Student: The target is a YodL-like protein from Bacillaceae, and the binder is an antibody Fv.

Target sequence: MSHPLTITSKRRTIETQGYDITLLQTPRIGQKKGYRSVYRLNVDAACHDEAMYEVFRRFNVKELMPKDTEARYIRTGDILYFDEGLEGMTYYRLQPEGWKKIGRVHVR

Starting design: VH: QVQLVQSGAEVKKPGASVKVSCKASGYTLSGSVINWVRQAPGQGLEWMGDIMFYSGVTQYDKKFQGRVTMTRDTSISTAYMELSRLRSDDTAVYYCARINFRTPGWFTLDVWGQGTTVTVSS VL: DIQMTQSPSFLSASVGDRVTITCRASQGTSEFLAWYQQKPEKAPKRLIYAASSLASGVPSRFSGSGSGTEFTLTISSLQPEDFATYYCQQLFGSPWTFGQGTKLEIK

Co-folded model of the target and the binder:
Amino acid sequence: MSHPLTITSKRRTIETQGYDITLLQTPRIGQKKGYRSVYRLNVDAACHDEAMYEVFRRFNVKELMPKDTEARYIRTGDILYFDEGLEGMTYYRLQPEGWKKIGRVHVR
Amino acid sequence: QVQLVQSGAEVKKPGASVKVSCKASGYTLSGSVINWVRQAPGQGLEWMGDIMFYSGVTQYDKKFQGRVTMTRDTSISTAYMELSRLRSDDTAVYYCARINFRTPGWFTLDVWGQGTTVTVSS
Amino acid sequence: DIQMTQSPSFLSASVGDRVTITCRASQGTSEFLAWYQQKPEKAPKRLIYAASSLASGVPSRFSGSGSGTEFTLTISSLQPEDFATYYCQQLFGSPWTFGQGTKLEIK
Repeated sequence: MSHPLTITSKRRTIETQGYDITLLQTPRIGQKKGYRSVYRLNVDAACHDEAMYEVFRRFNVKELMPKDTEARYIRTGDILYFDEGLEGMTYYRLQPEGWKKIGRVHVR
Repeated sequence: QVQLVQSGAEVKKPGASVKVSCKASGYTLSGSVINWVRQAPGQGLEWMGDIMFYSGVTQYDKKFQGRVTMTRDTSISTAYMELSRLRSDDTAVYYCARINFRTPGWFTLDVWGQGTTVTVSS
Repeated sequence: DIQMTQSPSFLSASVGDRVTITCRASQGTSEFLAWYQQKPEKAPKRLIYAASSLASGVPSRFSGSGSGTEFTLTISSLQPEDFATYYCQQLFGSPWTFGQGTKLEIK
């Protein structure tokens, strides 16, 4: 059993952090513009990729979907926006091959 | 080229536990989610759960909740699946397989381990 | 949980035939569905991701289609190496369940 105060010389610590993420969707599936914020959440994760896996997991399970949102199940074309303050802002669009980093200019 | 190399075959008695390892050979498990999938003799594939490799965050199929534990050791690029309170119907080949966020077709299992046969008999 | 039902469970066909295998989801509407090929005593191999995208190194005779709850894998001209068991896997509602499999045998 791990103890929070146990220290070993060989143990690697991978810290998680809270990511401030906004899900952007068009009003209808397949639209190329008209993105709007449909939900904002904080996700504890070790990196952007793991955070996005968690978001995908939550927004594809009816029981985990937030009840107070107009968000629909995540699909190709949807955007995740990471707000990291002074460290920058990052946008990812879901494609068949996975999440792809995009420029803010592509968020219409 | 990435390979996932699993530990060897195991023979166990009912009530025991088994721990199967899955080690990356070649490039790292960076940006990976390690899935565990089993296959009973003559049967189909059954998803058991996964673990986000760096954070250690897991999800399990409810069928295995309470009996399965998935862990990893990032220092040796190895994931583990432990199944407790074994029964004869846990006899199966256990596969690890990865999702890699940097390769096309993320969410899908692009590299599979060779499988580990676990036999549970009295 | 989302149940995936494959049809047919068993299929006998000849080299050169066009073969179609279907998967139907009990619920959900997404394009995130994968197809795998498994030969005896071997680990599965990914063929298709996102319903219709061909994985690297997979012959072009394999194709996938569908969205929502119904998905199809097609092999346009069977080759001897295609006799195997085929599985779909849904990735639109955790747990990420597999279909029961379709065994494709030589006639």

What does the site look like?

Tutor: It centres on a target helix carrying Glu50, Tyr53, Phe56 and Arg57, flanked by a loop around Thr76 and the stretch from Leu94 to Trp99. I label antibody residues heavy or light, and all others belong to the target. Numbering runs sequentially along each chain. Every structure and outcome here is a computer prediction, not a measurement. Each design is made from the best so far, the reference, and compared with it.

Student: Does light S94K bring about stronger binding than the starting design shows?

Tutor: No, predicted binding weakens. Light Ser94, in CDR-L3, only grazes Arg57 and Val61, whereas lysine lies against Tyr53 and Arg57. Heavy Asp50 and heavy Phe107 stop packing against Tyr53, and heavy Gly105 loses its backbone hydrogen bond to Glu97. A long, positive side chain may be awkward beside the target's arginine.

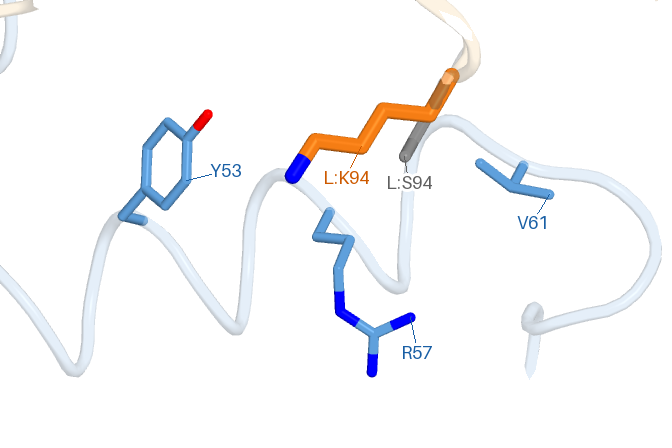
Light S94K, with the old side chain gray, the new one orange, and target Tyr53, Arg57 and Val61 blue. In every panel, a dashed line is a polar contact in that particular model; only those that persist from model to model count as bonds in the text.

Student: Predict the effect of heavy S55T on complex formation.

Tutor: Complex formation is predicted to be disfavoured. Heavy Ser55, in CDR-H2, hydrogen bonds to Glu50 through both backbone and side chain. Threonine makes neither bond and rests against Thr16 and Ala45. It still has a hydroxyl, so its extra methyl probably spoils the fit.

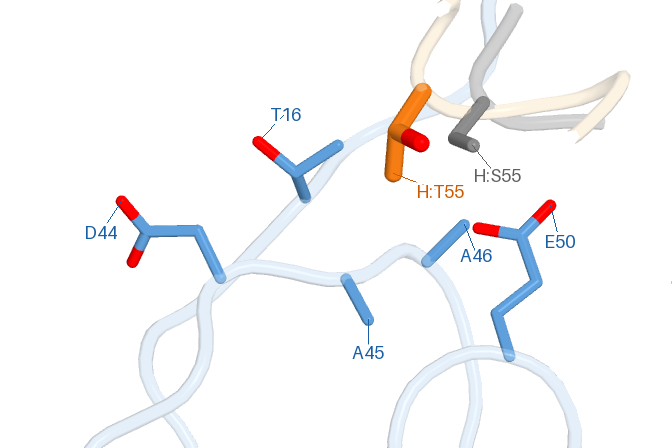
Heavy S55T with target Thr16, Ala45 and Glu50.

Student: Could you tell me whether heavy G105R improves affinity?

Tutor: No, predicted affinity drops. In CDR-H3, arginine keeps glycine's backbone bond to Glu97 and adds packing there, but heavy Arg102 loses its salt bridge to Asp49. A second large, positive residue may unsettle this loop.

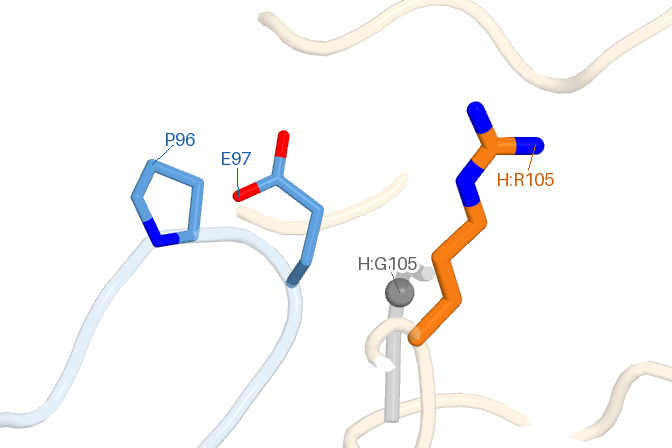
Heavy G105R beside target Pro96 and Glu97.

Student: What happens to affinity when heavy Y54G is introduced?

Tutor: Predicted affinity rises, and this design becomes the reference. The CDR-H2 tyrosine leans on Ile14 and Ala46. Glycine gives up both contacts but preserves the backbone hydrogen bond to Glu50. Its small size and flexibility may let the loop settle around that carboxylate with less strain.

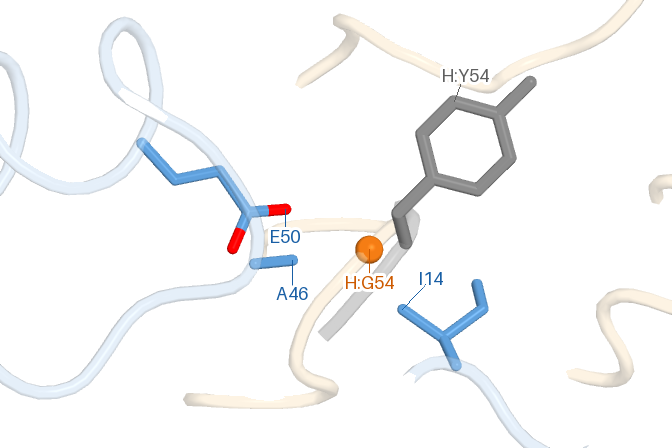
Heavy Y54G with target Ile14, Ala46 and Glu50.

Student: Help me understand how heavy F107L affects recognition of the target.

Tutor: Recognition is predicted to improve, so this swap joins heavy Y54G in the reference. The CDR-H3 phenylalanine touches Phe56 and Leu94, while leucine touches Tyr53 and Phe56, and heavy Trp106 picks up Leu94. The smaller hydrophobe perhaps fits the two target rings better, although heavy Gly105 loses its bond to Glu97 and heavy Trp106 leaves target Met52.

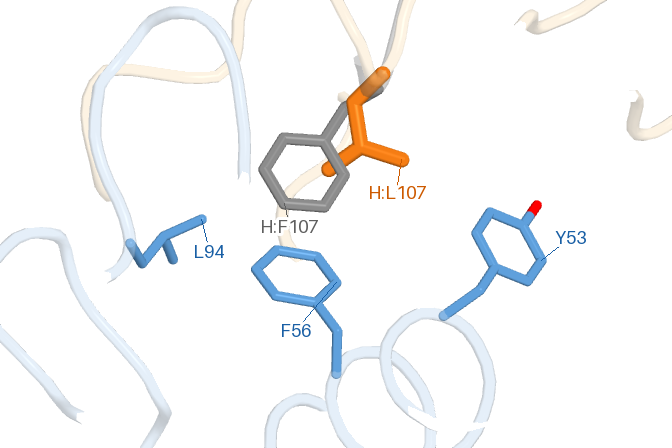
Heavy F107L among target Tyr53, Phe56 and Leu94.

Student: Does the heavy S30T design still hold onto the target as well as before?

Tutor: Yes, just as well in the prediction, so the reference stays. Neither serine nor threonine makes a lasting target contact from this CDR-H1 position, which is probably why.

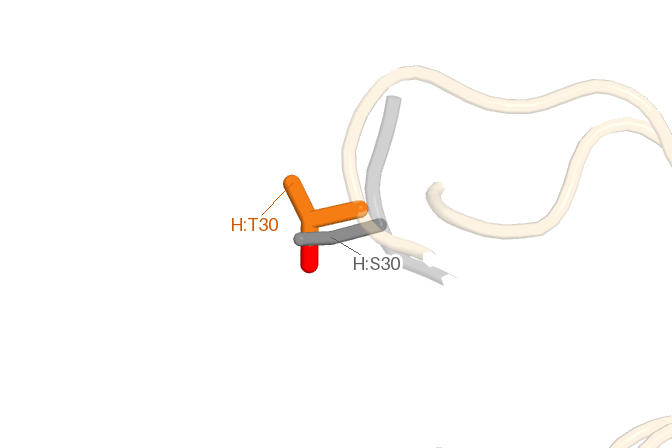
Heavy S30T, with no target residue near enough to show.

Student: Does heavy I99T give stronger binding than the reference?

Tutor: No, predicted binding matches the reference. The CDR-H3 isoleucine rests on Tyr53, and the smaller threonine loses that contact. A new hydrogen bond from heavy Gln59 to Tyr53 and packing of light Phe92 against Tyr73 may compensate.

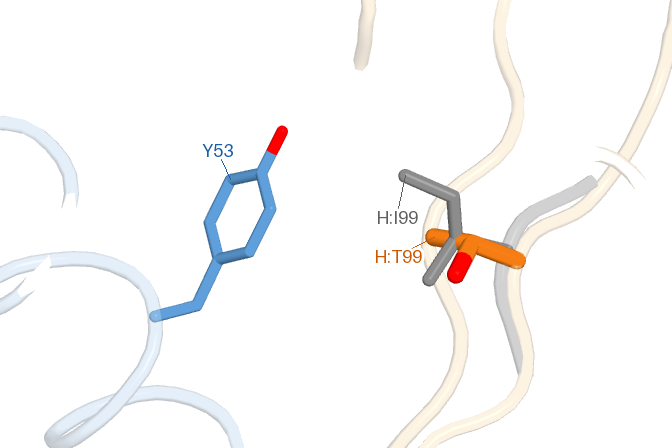
Heavy I99T near target Tyr53.

Student: Predict what heavy V57I does to complex formation.

Tutor: It is predicted to leave complex formation unaffected. This CDR-H2 valine only brushes Glu54, and isoleucine only brushes Asp44, so the added carbon seems to find little to grip.

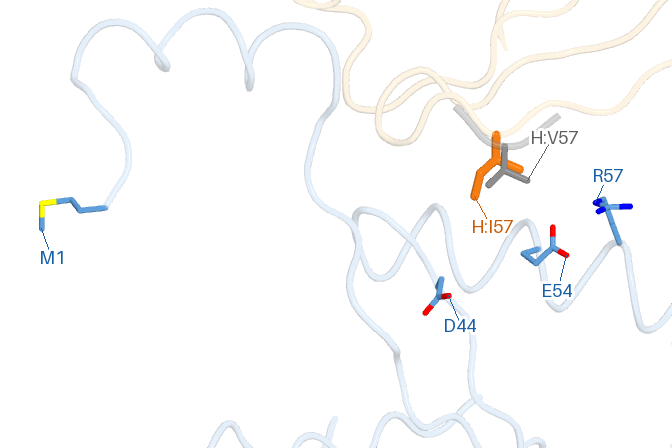
Heavy V57I with target Asp44, Glu54 and Arg57.

Student: Can you tell me whether heavy S55T improves the affinity of the current reference?

Tutor: No, predicted affinity drops sharply. Both of serine's hydrogen bonds to Glu50 disappear again, leaving threonine against Ala45. Even with glycine next door, there appears to be no room for a branched side chain in the bonding arrangement.

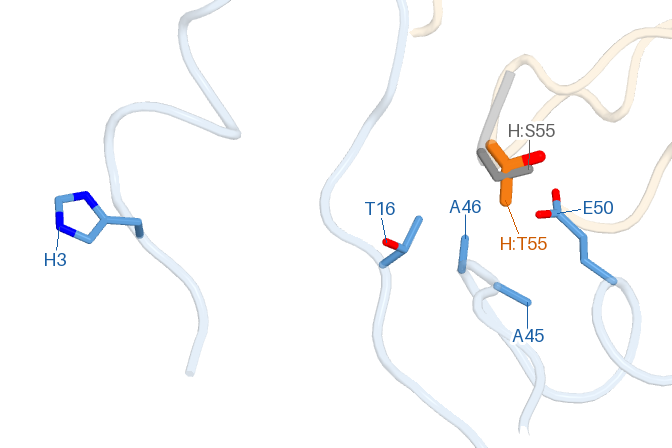
Heavy S55T near target Ala45, Ala46 and Glu50.

Student: What happens to affinity with heavy G105S?

Tutor: Computed affinity holds steady. Glycine and serine both merely skim Glu97 in this reference. Heavy Trp106 loses its packing against Tyr53, at no evident cost.

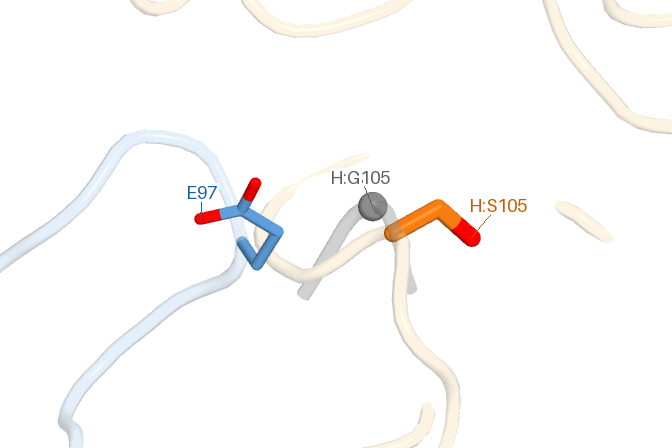
Heavy G105S beside target Glu97.

Student: I wonder how heavy V33I affects recognition.

Tutor: Predicted recognition looks essentially the same. Either branched hydrophobe reaches Tyr53 from CDR-H1. Heavy Ile99 loses touch with that ring, while hydrogen bonds form from heavy Gln59 to Tyr53 and from heavy Gly105 to Glu97, so the changes may cancel.

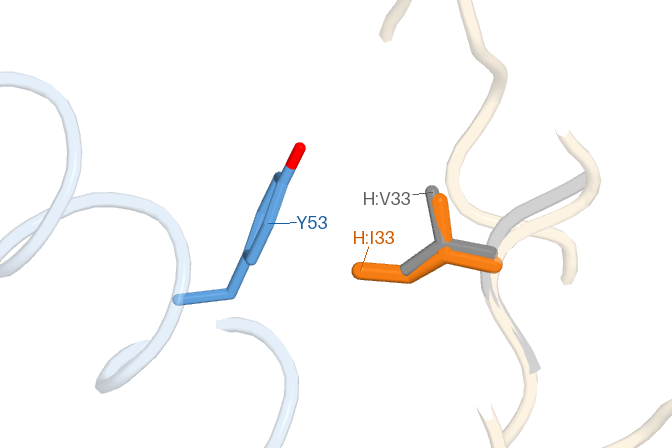
Heavy V33I next to target Tyr53.

Student: Does the heavy W106Y design hold on as well as the reference?

Tutor: Yes, it is expected to hold just as well. The CDR-H3 tryptophan contacts Tyr53, Phe56, Leu94, Gly98 and Trp99. Tyrosine keeps the last three, adds a hydrogen bond to Trp99, and moves the backbone bond from Glu97 to Pro96. The polar contact may offset the smaller ring.

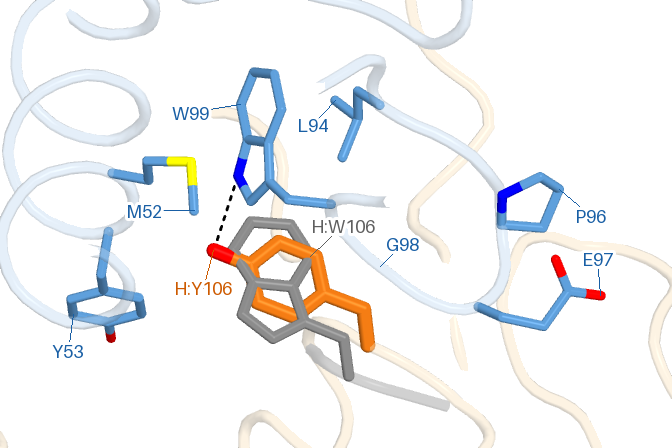
Heavy W106Y with target Tyr53, Leu94, Pro96, Glu97 and Trp99.

Student: Does heavy M52T bring about stronger binding?

Tutor: No, modelled binding matches the reference. This CDR-H2 methionine spans Glu50, Tyr53 and Glu54, whereas threonine reaches only Glu50. Heavy Ser55 loses its side-chain bond to Glu50, and heavy Gln59 gains one to Tyr53. The loop's backbone bonds to Glu50 survive, which may matter more.

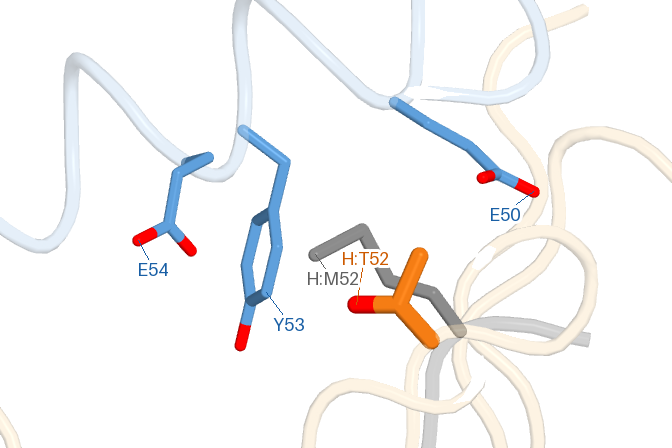
Heavy M52T with target Glu50, Tyr53 and Glu54.

Student: What is the prediction for complex formation with heavy G105N?

Tutor: It is predicted to be unaffected. Asparagine, like glycine, hardly meets Glu97. Modest, neutral side chains seem acceptable here, unlike arginine in the starting design.

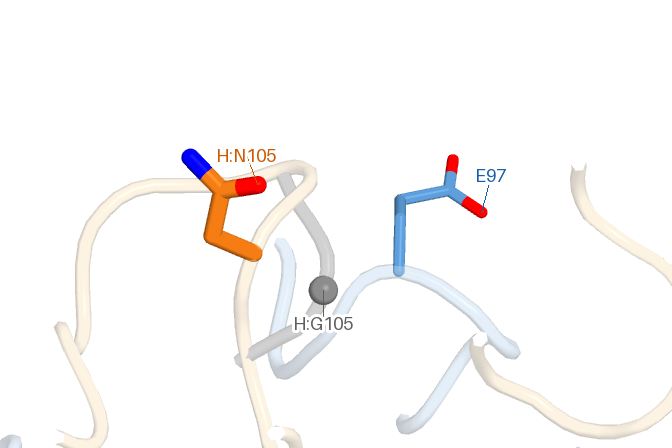
Heavy G105N near target Glu97.

Student: Could you say whether heavy M52H improves affinity?

Tutor: No, predicted affinity drops steeply, and the antibody shifts on the target. Histidine touches and hydrogen bonds to Glu50 but lacks methionine's contacts with Tyr53 and Glu54. Heavy Gly54 and heavy Ser55 lose their backbone bonds to Glu50, and heavy Asp50 trades its bond to Tyr53 for a salt bridge with Arg57. The rigid ring probably displaces the loop, and new bonds elsewhere do not make up for it.

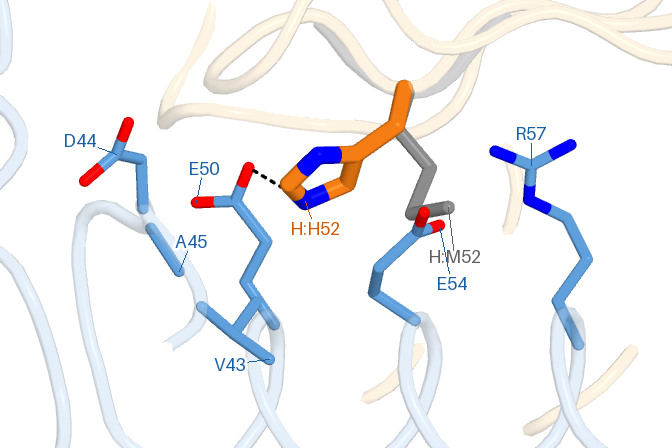
Heavy M52H, with the old binder overlaid on the new pose, near target Glu50, Glu54 and Arg57.

Student: What happens to affinity when light S30D is introduced?

Tutor: Predicted affinity rises, and the swap enters the reference. The CDR-L1 serine scarcely reaches Arg75. Aspartate sits against Thr76 and hydrogen bonds to its backbone and side chain, both plausible donors for a carboxylate. Light Glu31 gives up its packing and side-chain bond at Thr76 and rests on Pro96, while light Phe92 gains packing and a backbone bond with Asn60.

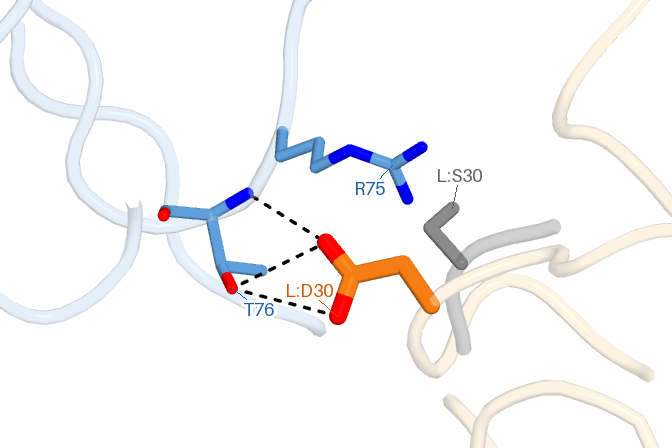
Light S30D beside target Arg75 and Thr76.

Student: How does heavy M52T affect recognition in this reference?

Tutor: Predicted recognition looks much the same. Threonine again keeps only Glu50 of methionine's three partners, and heavy Ser55 again loses its side-chain bond. Those lost contacts appear dispensable.

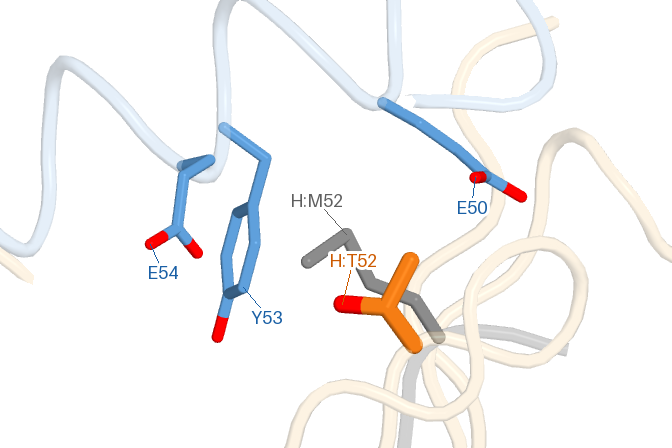
Heavy M52T near target Glu50, Tyr53 and Glu54.

Student: Does this reference hold onto the target as well when it carries heavy M52H?

Tutor: No, it is predicted to hold on less well. Histidine retains packing with Glu50 and Tyr53, though not Glu54, and new contacts form elsewhere with Arg57, Val61 and Pro96. Yet both CDR-H2 backbone bonds to Glu50 vanish again, as does the bond from heavy Asp50 to Tyr53. That repeated loss is the likely cause.

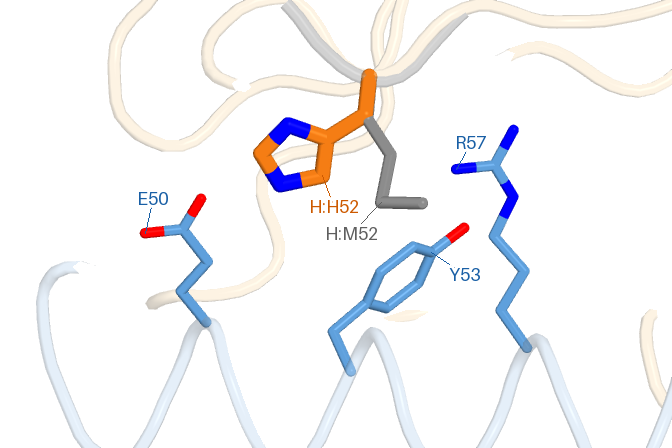
Heavy M52H, with the old binder overlaid on the new pose, near target Glu50, Tyr53 and Arg57.

Student: Which design is best overall?

Tutor: The one carrying heavy Y54G/F107L and light S30D. Its predicted binding is far better than the starting design's, and its interface is modelled with confidence.

Final design: VH: QVQLVQSGAEVKKPGASVKVSCKASGYTLSGSVINWVRQAPGQGLEWMGDIMFGSGVTQYDKKFQGRVTMTRDTSISTAYMELSRLRSDDTAVYYCARINFRTPGWLTLDVWGQGTTVTVSS VL: DIQMTQSPSFLSASVGDRVTITCRASQGTDEFLAWYQQKPEKAPKRLIYAASSLASGVPSRFSGSGSGTEFTLTISSLQPEDFATYYCQQLFGSPWTFGQGTKLEIK

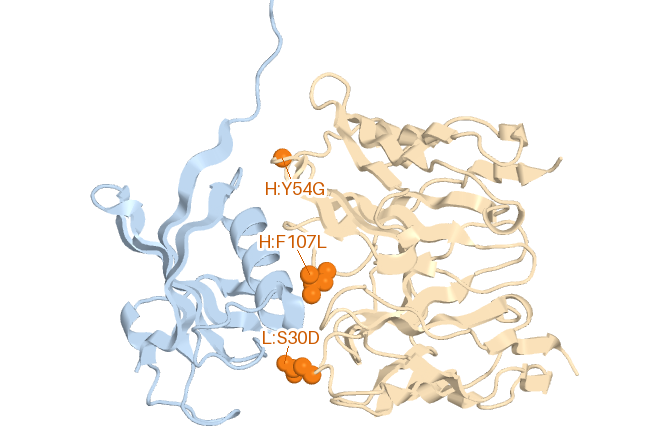
The whole final complex, with the target pale blue, the binder pale orange, and heavy Y54G/F107L and light S30D as orange spheres.

Student: So what does this target want from a binder?

Tutor: At Glu50, the predictions favour backbone hydrogen bonds from CDR-H2, with glycine at heavy 54, serine at heavy 55, and methionine or threonine at heavy 52. At Thr76, they favour a hydrogen bond acceptor, aspartate at light 30.

Across Tyr53, Phe56 and Leu94, they favour a hydrophobic cover, with leucine over phenylalanine at heavy 107 and either tryptophan or tyrosine at heavy 106. Heavy Phe101, light Phe32 and light Trp96 add to that cover, and heavy Asp50 hydrogen bonds to Tyr53, though no swap tests these four. Heavy 30, 33, 57, 99 and 105 tolerate modest changes without gain.

The predictions disfavour the long, positive side chains tried at light 94 and heavy 105. Above all, they warn against threonine at heavy 55 and histidine at heavy 52, each of which costs backbone bonding to Glu50.